Designing a nanobody against a Flammeovirgaceae tetratricopeptide repeat protein

Target, a tetratricopeptide repeat protein from Flammeovirgaceae: MSGNNSTDKLAEEFKKVKANIRKLKETGFFKEGIAIINEISKVSFDFDIHVAKNTPEEDLMVLLEDHRQLNYFQLNILAELLMLEGEIYYEMKNYEDSKICHEVALRIFMHIDERDENPYSIDIMDRMTKNMEMLQRIKTEMNK

Starting nanobody, numbered sequentially like the target: EVQLVESGGGLVQAGGSLRLSCVASGIKPNREFLAWYRQPPGNERDWVATILNRFTVYADSVKGRFTVSRDNAKNTLYLQMNSLEPEDTATYYCWDGGHRIWGQGTLVTVSS

Modelled complex:
């Protein structure tokens, strides 16, 4: 059902883009993957993803929701981009940047999950679980 | 099978411009995941620019000087190179990320 053409197009486009970013990661094209992730945020949300990564935890959702006025669909895509970036940094063995990405993604997903208006939380719970698993793997790697 | 052929390389003075072309031939050329790379003499292949779907990104070293575009009717990827520097001297390759294939390359030499 095509109730909102721009939202439907962005969702379909993002599905294809995620697959291609994972191909970049899997084949070792890490710089390209990070550059594409940053560009998606700038083009799609007029937002520099590095700002989110450098924002203190207590200010993050004020920045994203109140000042930047990102809706829950956009917040979900931003958090998924951070997850992908974190996965790339993990493969690069850059565990500090990987950790930051997954922590910020998790914080955003937790915010979305806390709202009463989130009718389909299974996908969010899966993403939160994957972030927590990655943070544990990162902790293990940093203690080696 | 898809094949990629680059052209447009040559000798140019520093500060000059060149436009490279990469023509894709074969069944169902990929239009959504294409890139330019370059290999300076004696060095590893280095990333230049990528088109992924509607997004285009550039390596920091070429931002503002190089522009990627494509003509889907001609199955051609372009690299417009302006303000060329001797450090831009390299063999330039196009890459099809969908089929994971490389072109044969075209040599660009920038003289000081």

All structures and effects on binding described here are computational predictions rather than measurements.

1. L52K and N53H change neighbors in the binder's CDR2. L52 packs against target V17, N20 and I36, while N53 touches V17 and hydrogen-bonds to N20. Predicted affinity is far lower, and the model finds no reliable pose. A charged lysine against valine and isoleucine is a plausible cause, though the histidine may contribute. The starting design remains the running best.

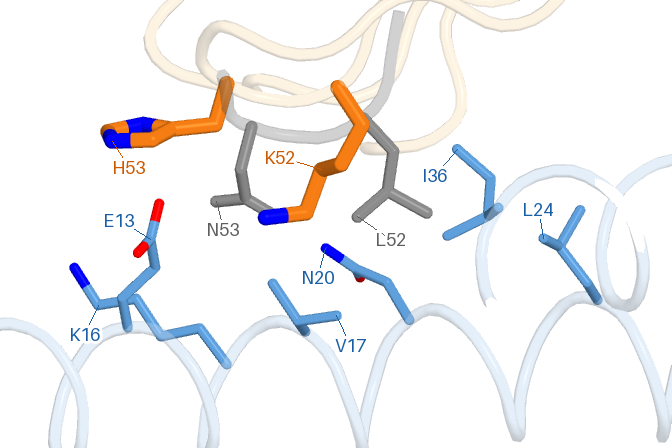
L52K and N53H, overlaid on the earlier pose near target V17, N20 and I36, with old side chains gray, new ones orange and target residues blue. In every panel, a dashed line is a polar contact in that particular model; some don't hold up in repeat predictions, and the text doesn't count them.

2. G97Q adds a side chain in CDR3, where the glycine makes no steady contact with the target. Computed binding goes up. The glutamine packs on target L24 and F29, so it probably covers hydrophobic surface that glycine could not reach. This variant becomes the running best.

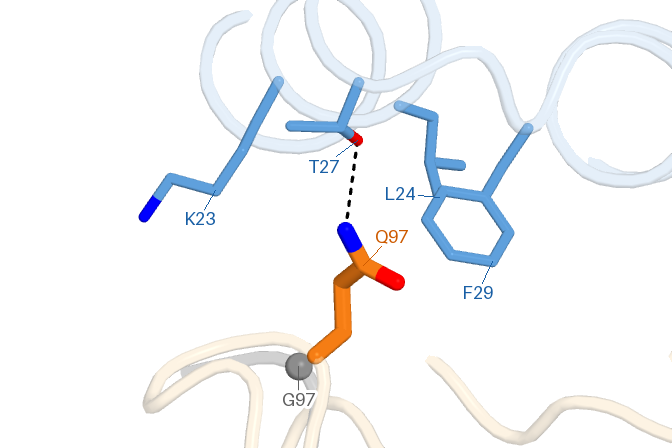
G97Q beside target K23, L24, T27 and F29.

3. F33N in CDR1 comes with Q97L and G98N in CDR3. Binder F33 packs on target N20 and L24, Q97 lies on L24 and F29, and G98 has no regular partner. Predicted affinity increases, and all three edits carry forward. N33 hydrogen-bonds to target N20, L97 packs on K23 and L24, and N98 grazes K23. In CDR2, L52 picks up L24, N53 regains its contacts with V17 and N20, and F55 loses one with target E13. Leucine may suit the nonpolar surface better than glutamine, but no single edit can take the credit.

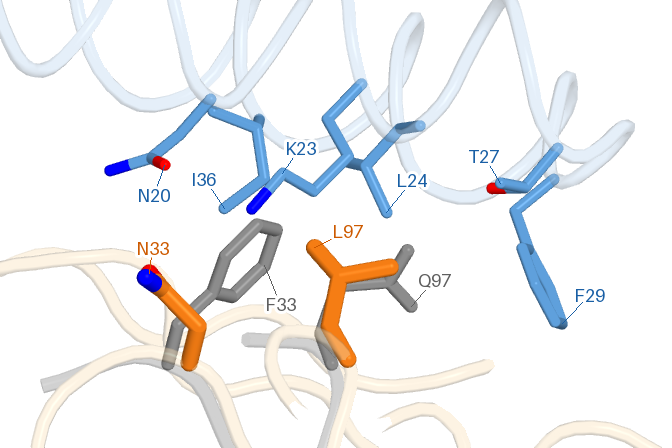
Q97L and F33N with target N20, K23, L24 and F29.

4. N53Y puts an aromatic ring in place of the asparagine that touches target V17 and hydrogen-bonds to N20. The edit is predicted to be harmless, with no real gain. Tyrosine packs on target K16 and V17, but the hydrogen bond goes, as does the contact of binder L52 with L24. Gains and losses may simply cancel. The running best stays variant 3.

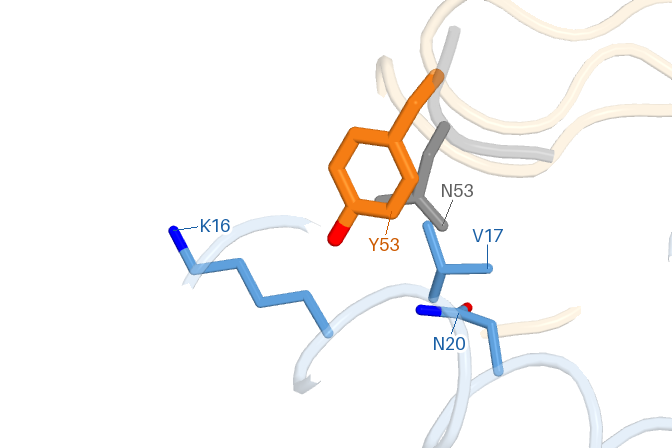
N53Y next to target K16, V17 and N20.

5. T56A and N98Y alter two peripheral binder residues: T56 in CDR2 only brushes target E39, and N98 only brushes K23. Computed binding goes down sharply, leaving no dependable pose. Such light contacts do not explain so large a loss, and neither edit is kept.

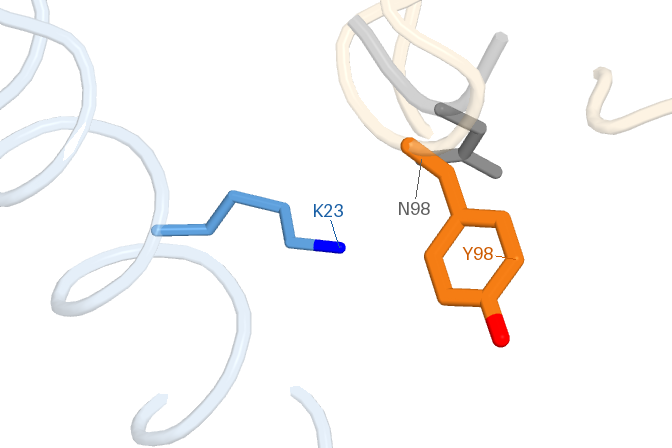
N98Y beside target K23.

6. L52R and F55Y make two hydrophobic CDR2 residues more polar. L52 rests on target N20, L24 and I36, and F55 on V17, I40 and V43. Predicted affinity decreases greatly, and the complex cannot be modelled with confidence. Arginine would bring a charge, and tyrosine a hydroxyl, onto surface with few polar partners to offer. Either could be responsible, and both are dropped.

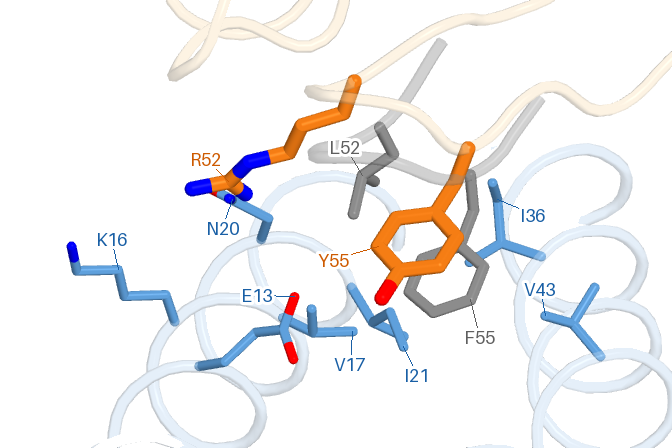
L52R and F55Y, superposed on the earlier pose among target V17, N20, I36 and V43.

7. L52P and L97F replace two binder leucines, the first on target N20, L24 and I36, the second on K23 and L24. The pair is predicted to be very harmful and is discarded. No convincing pose emerges. Proline has less reach than leucine and restricts the backbone, which could disturb CDR2, while the effect of the larger ring at 97 cannot be separated out.

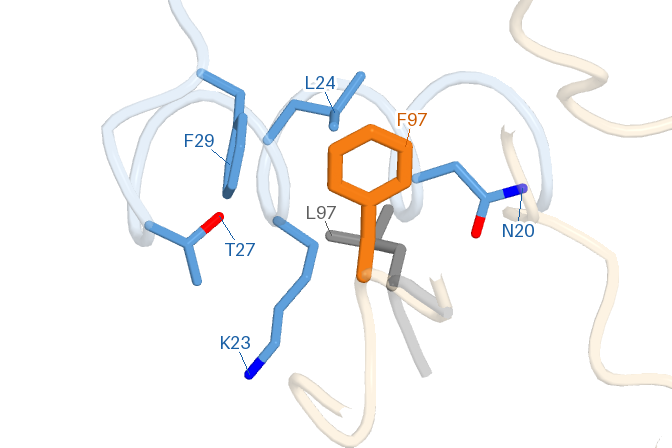
L97F near target K23, L24, T27 and F29.

8. N33Q, T56K and V57K lengthen a CDR1 side chain and add two charges to CDR2. Binder N33 hydrogen-bonds to target N20, T56 skims E39, and V57 packs on A35, I36 and E39. Predicted affinity is much lower, with no trustworthy pose. Although the acidic E39 is close, a lysine at 57 may fit poorly against A35 and I36. The other edits could matter too, and none is retained.

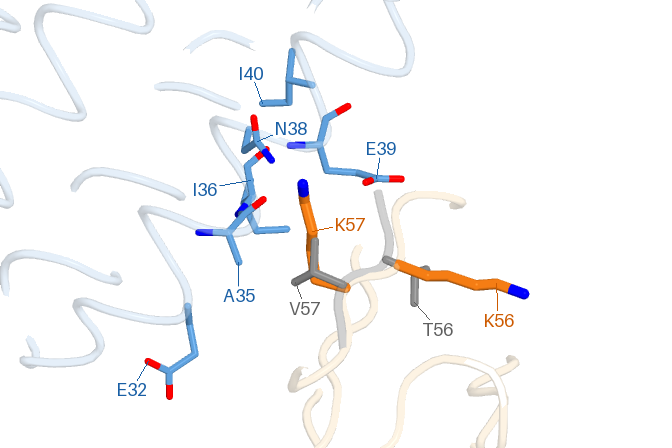
V57K and T56K, placed on the earlier pose by target A35, I36 and E39.

9. V57S shrinks the binder valine lying on target A35, I36 and E39, and N98D puts a charge on the residue grazing K23. Computed binding goes down a long way, so variant 3 stays the running best. S57 still touches A35 and I36, D98 forms a salt bridge with K23, and binder T50 and L52 gain contacts with I36 and V17, respectively. These contacts do not account for the drop. One possibility is that the serine hydroxyl is costly to bury against nonpolar residues.

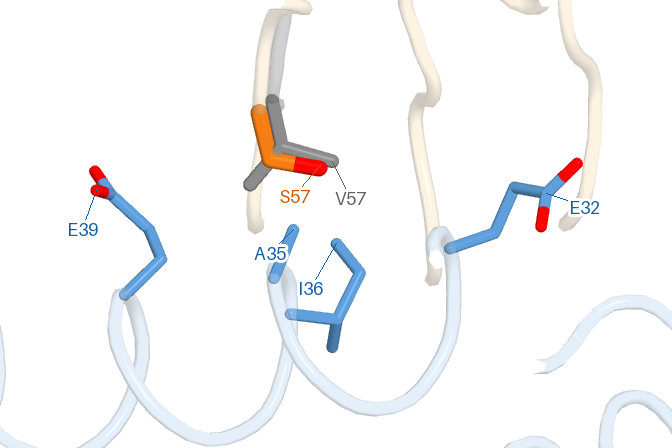
V57S with target E32, A35, I36 and E39.

10. L52D is a single edit to the binder leucine on target N20, L24 and I36. Predicted affinity decreases steeply, no reliable pose is found, and the leucine stays. Here the loss belongs to position 52 alone. Aspartate is similar in shape but charged, which suggests that this site needs a hydrophobic side chain, in keeping with the lysine and arginine variants.

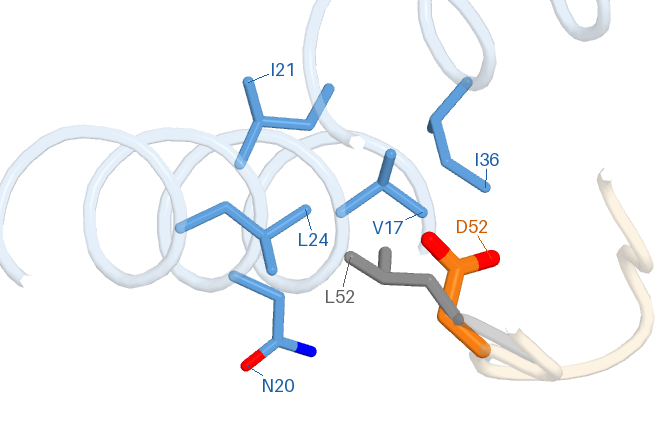
L52D, overlaid on the earlier pose amid target V17, N20, L24 and I36.

11. N53L and V57A both fall in CDR2. N53 touches target V17 and hydrogen-bonds to N20, and V57 packs on A35, I36 and E39. Together the edits are predicted to be helpful, giving a new running best. L53 packs on target K16 and V17, and A57 keeps A35 and I36. Binder E32 now hydrogen-bonds to N20, T50 reaches I36, and L97 reaches F29. A smaller nonpolar residue at 57 may let the surfaces settle together, though the leucine could also be responsible. Alanine gives up E39 just as serine did, so that contact seems dispensable.

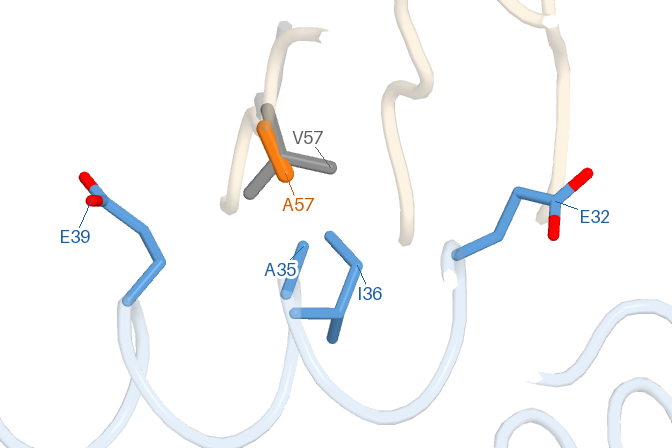
V57A facing target E32, A35, I36 and E39.

12. N98F and R100T modify CDR3, where N98 now hydrogen-bonds to target K23 and R100 lightly touches T27. Predicted affinity is lower, and the running best is unchanged. F98 packs on K23 without the hydrogen bond, T100 makes no steady contact, and binder E32 loses its hydrogen bond to N20. The added packing apparently does not make up for what is lost.

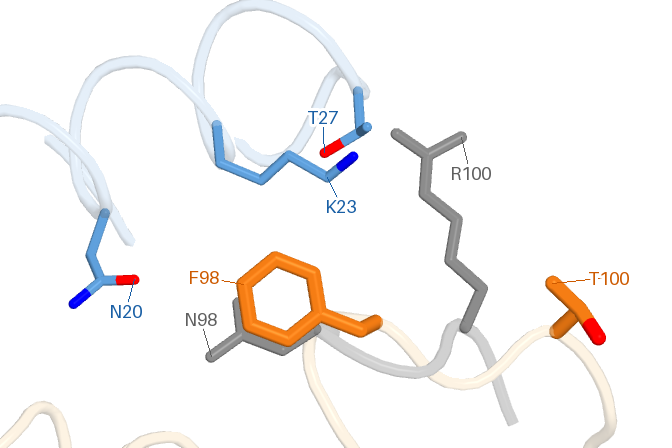
N98F and R100T near target N20, K23 and T27.

13. N33P, L52K and F55P introduce two prolines and a charge. Binder N33 currently packs on target L24, L52 on N20 and I36, and F55 on I40 and V43. Computed binding goes down drastically, with no credible pose, and the edits are set aside. Removing both hydrophobic residues from CDR2 is probably enough, and the prolines may also distort their loops.

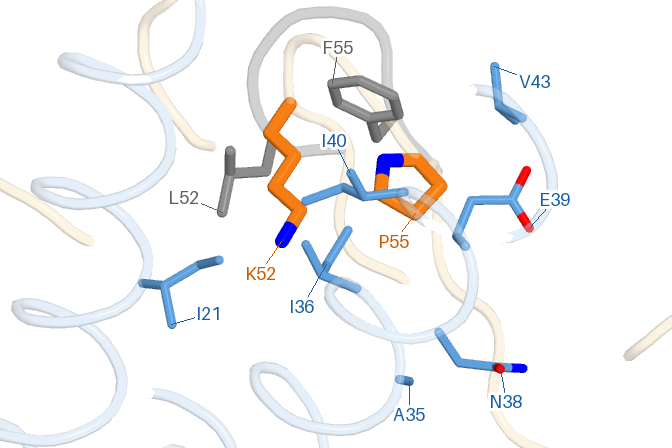
L52K and F55P, superposed on the earlier pose near target I36, I40 and V43.

14. E32Q, F55K and A57I neutralize one binder residue, charge another and enlarge a third. Binder E32 forms a salt bridge with target K16 and a hydrogen bond with N20, F55 covers I40 and V43, and A57 sits on A35 and I36. Predicted affinity is far lower and the pose is uncertain, so variant 11 remains the running best. Losing the salt bridge, putting lysine on a hydrophobic patch and crowding position 57 are all possible causes.

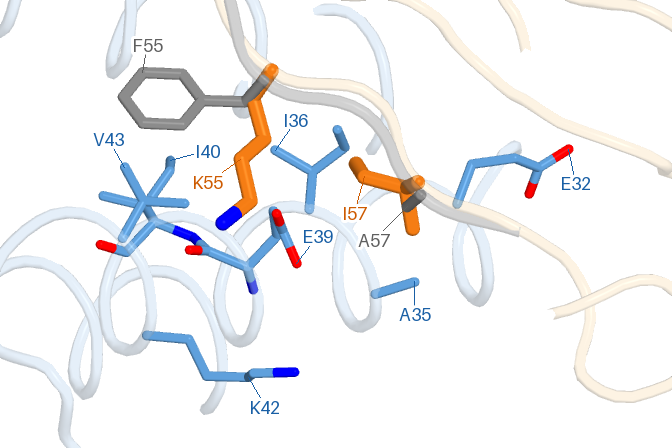
F55K and A57I, placed on the earlier pose by target A35, I36, I40 and V43.

15. T56I, N98Q and R100E act at the rim of the interface. Binder T56 brushes target I36 and E39, N98 hydrogen-bonds to K23, and R100 grazes T27. Predicted affinity is essentially unchanged, and the edits are not carried forward. I56 stays peripheral, Q98 only skims K23, and E100 packs on K23 and forms a salt bridge with it. That gain may be offset by the lost hydrogen bonds from binder 98 to K23 and from binder E32 to N20.

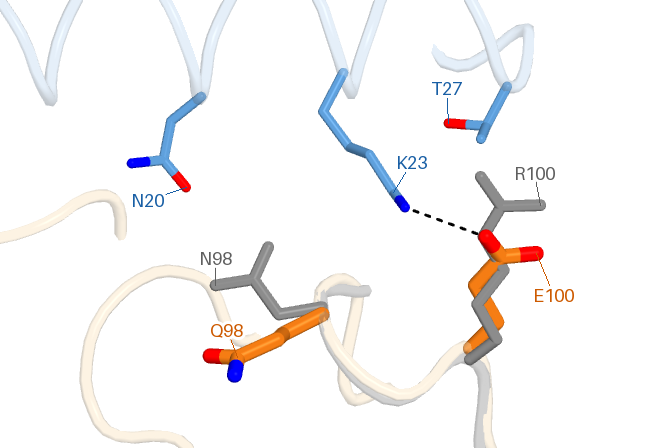
R100E and N98Q with target N20, K23 and T27.

The best design overall is variant 11, which carries F33N, N53L, V57A, G97L and G98N. Its interface is modelled with confidence, and its predicted affinity is far higher than that of the starting nanobody.

Final sequence: EVQLVESGGGLVQAGGSLRLSCVASGIKPNRENLAWYRQPPGNERDWVATILLRFTAYADSVKGRFTVSRDNAKNTLYLQMNSLEPEDTATYYCWDLNHRIWGQGTLVTVSS

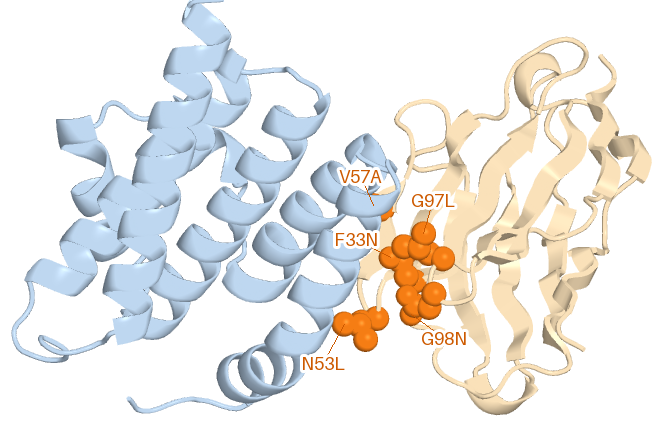
The whole final complex, with the target pale blue, the binder pale orange and side chains that differ from the start as orange spheres.

The predictions favor a binder that covers this target's helical hydrophobic surface with nonpolar side chains. In CDR2, that means leucine at 52 against target I36 and N20, phenylalanine at 55 on I40 and V43, and a small nonpolar residue at 57 on A35 and I36. Position 53 accepts leucine or tyrosine against K16 and V17. In CDR3, position 97 does better with a side chain that reaches L24 and F29, with leucine in the best design and the small N33 also on L24. Binder W95 and Y37 pack on F29, and W47 on target K31, E32 and A35, though these three were never varied.

Around this core, the favored design pairs binder E32 with target K16 and N20, R54 with E13, N98 with K23, and Y37 with target E32. Variants with new salt bridges to K23 bring no net predicted gain. The clearest thing to avoid is charge at binder 52. Lysine at 55 or 57, prolines in the contact loops and aromatic residues at 98 also appear only in variants with lower predicted affinity, although always alongside other edits.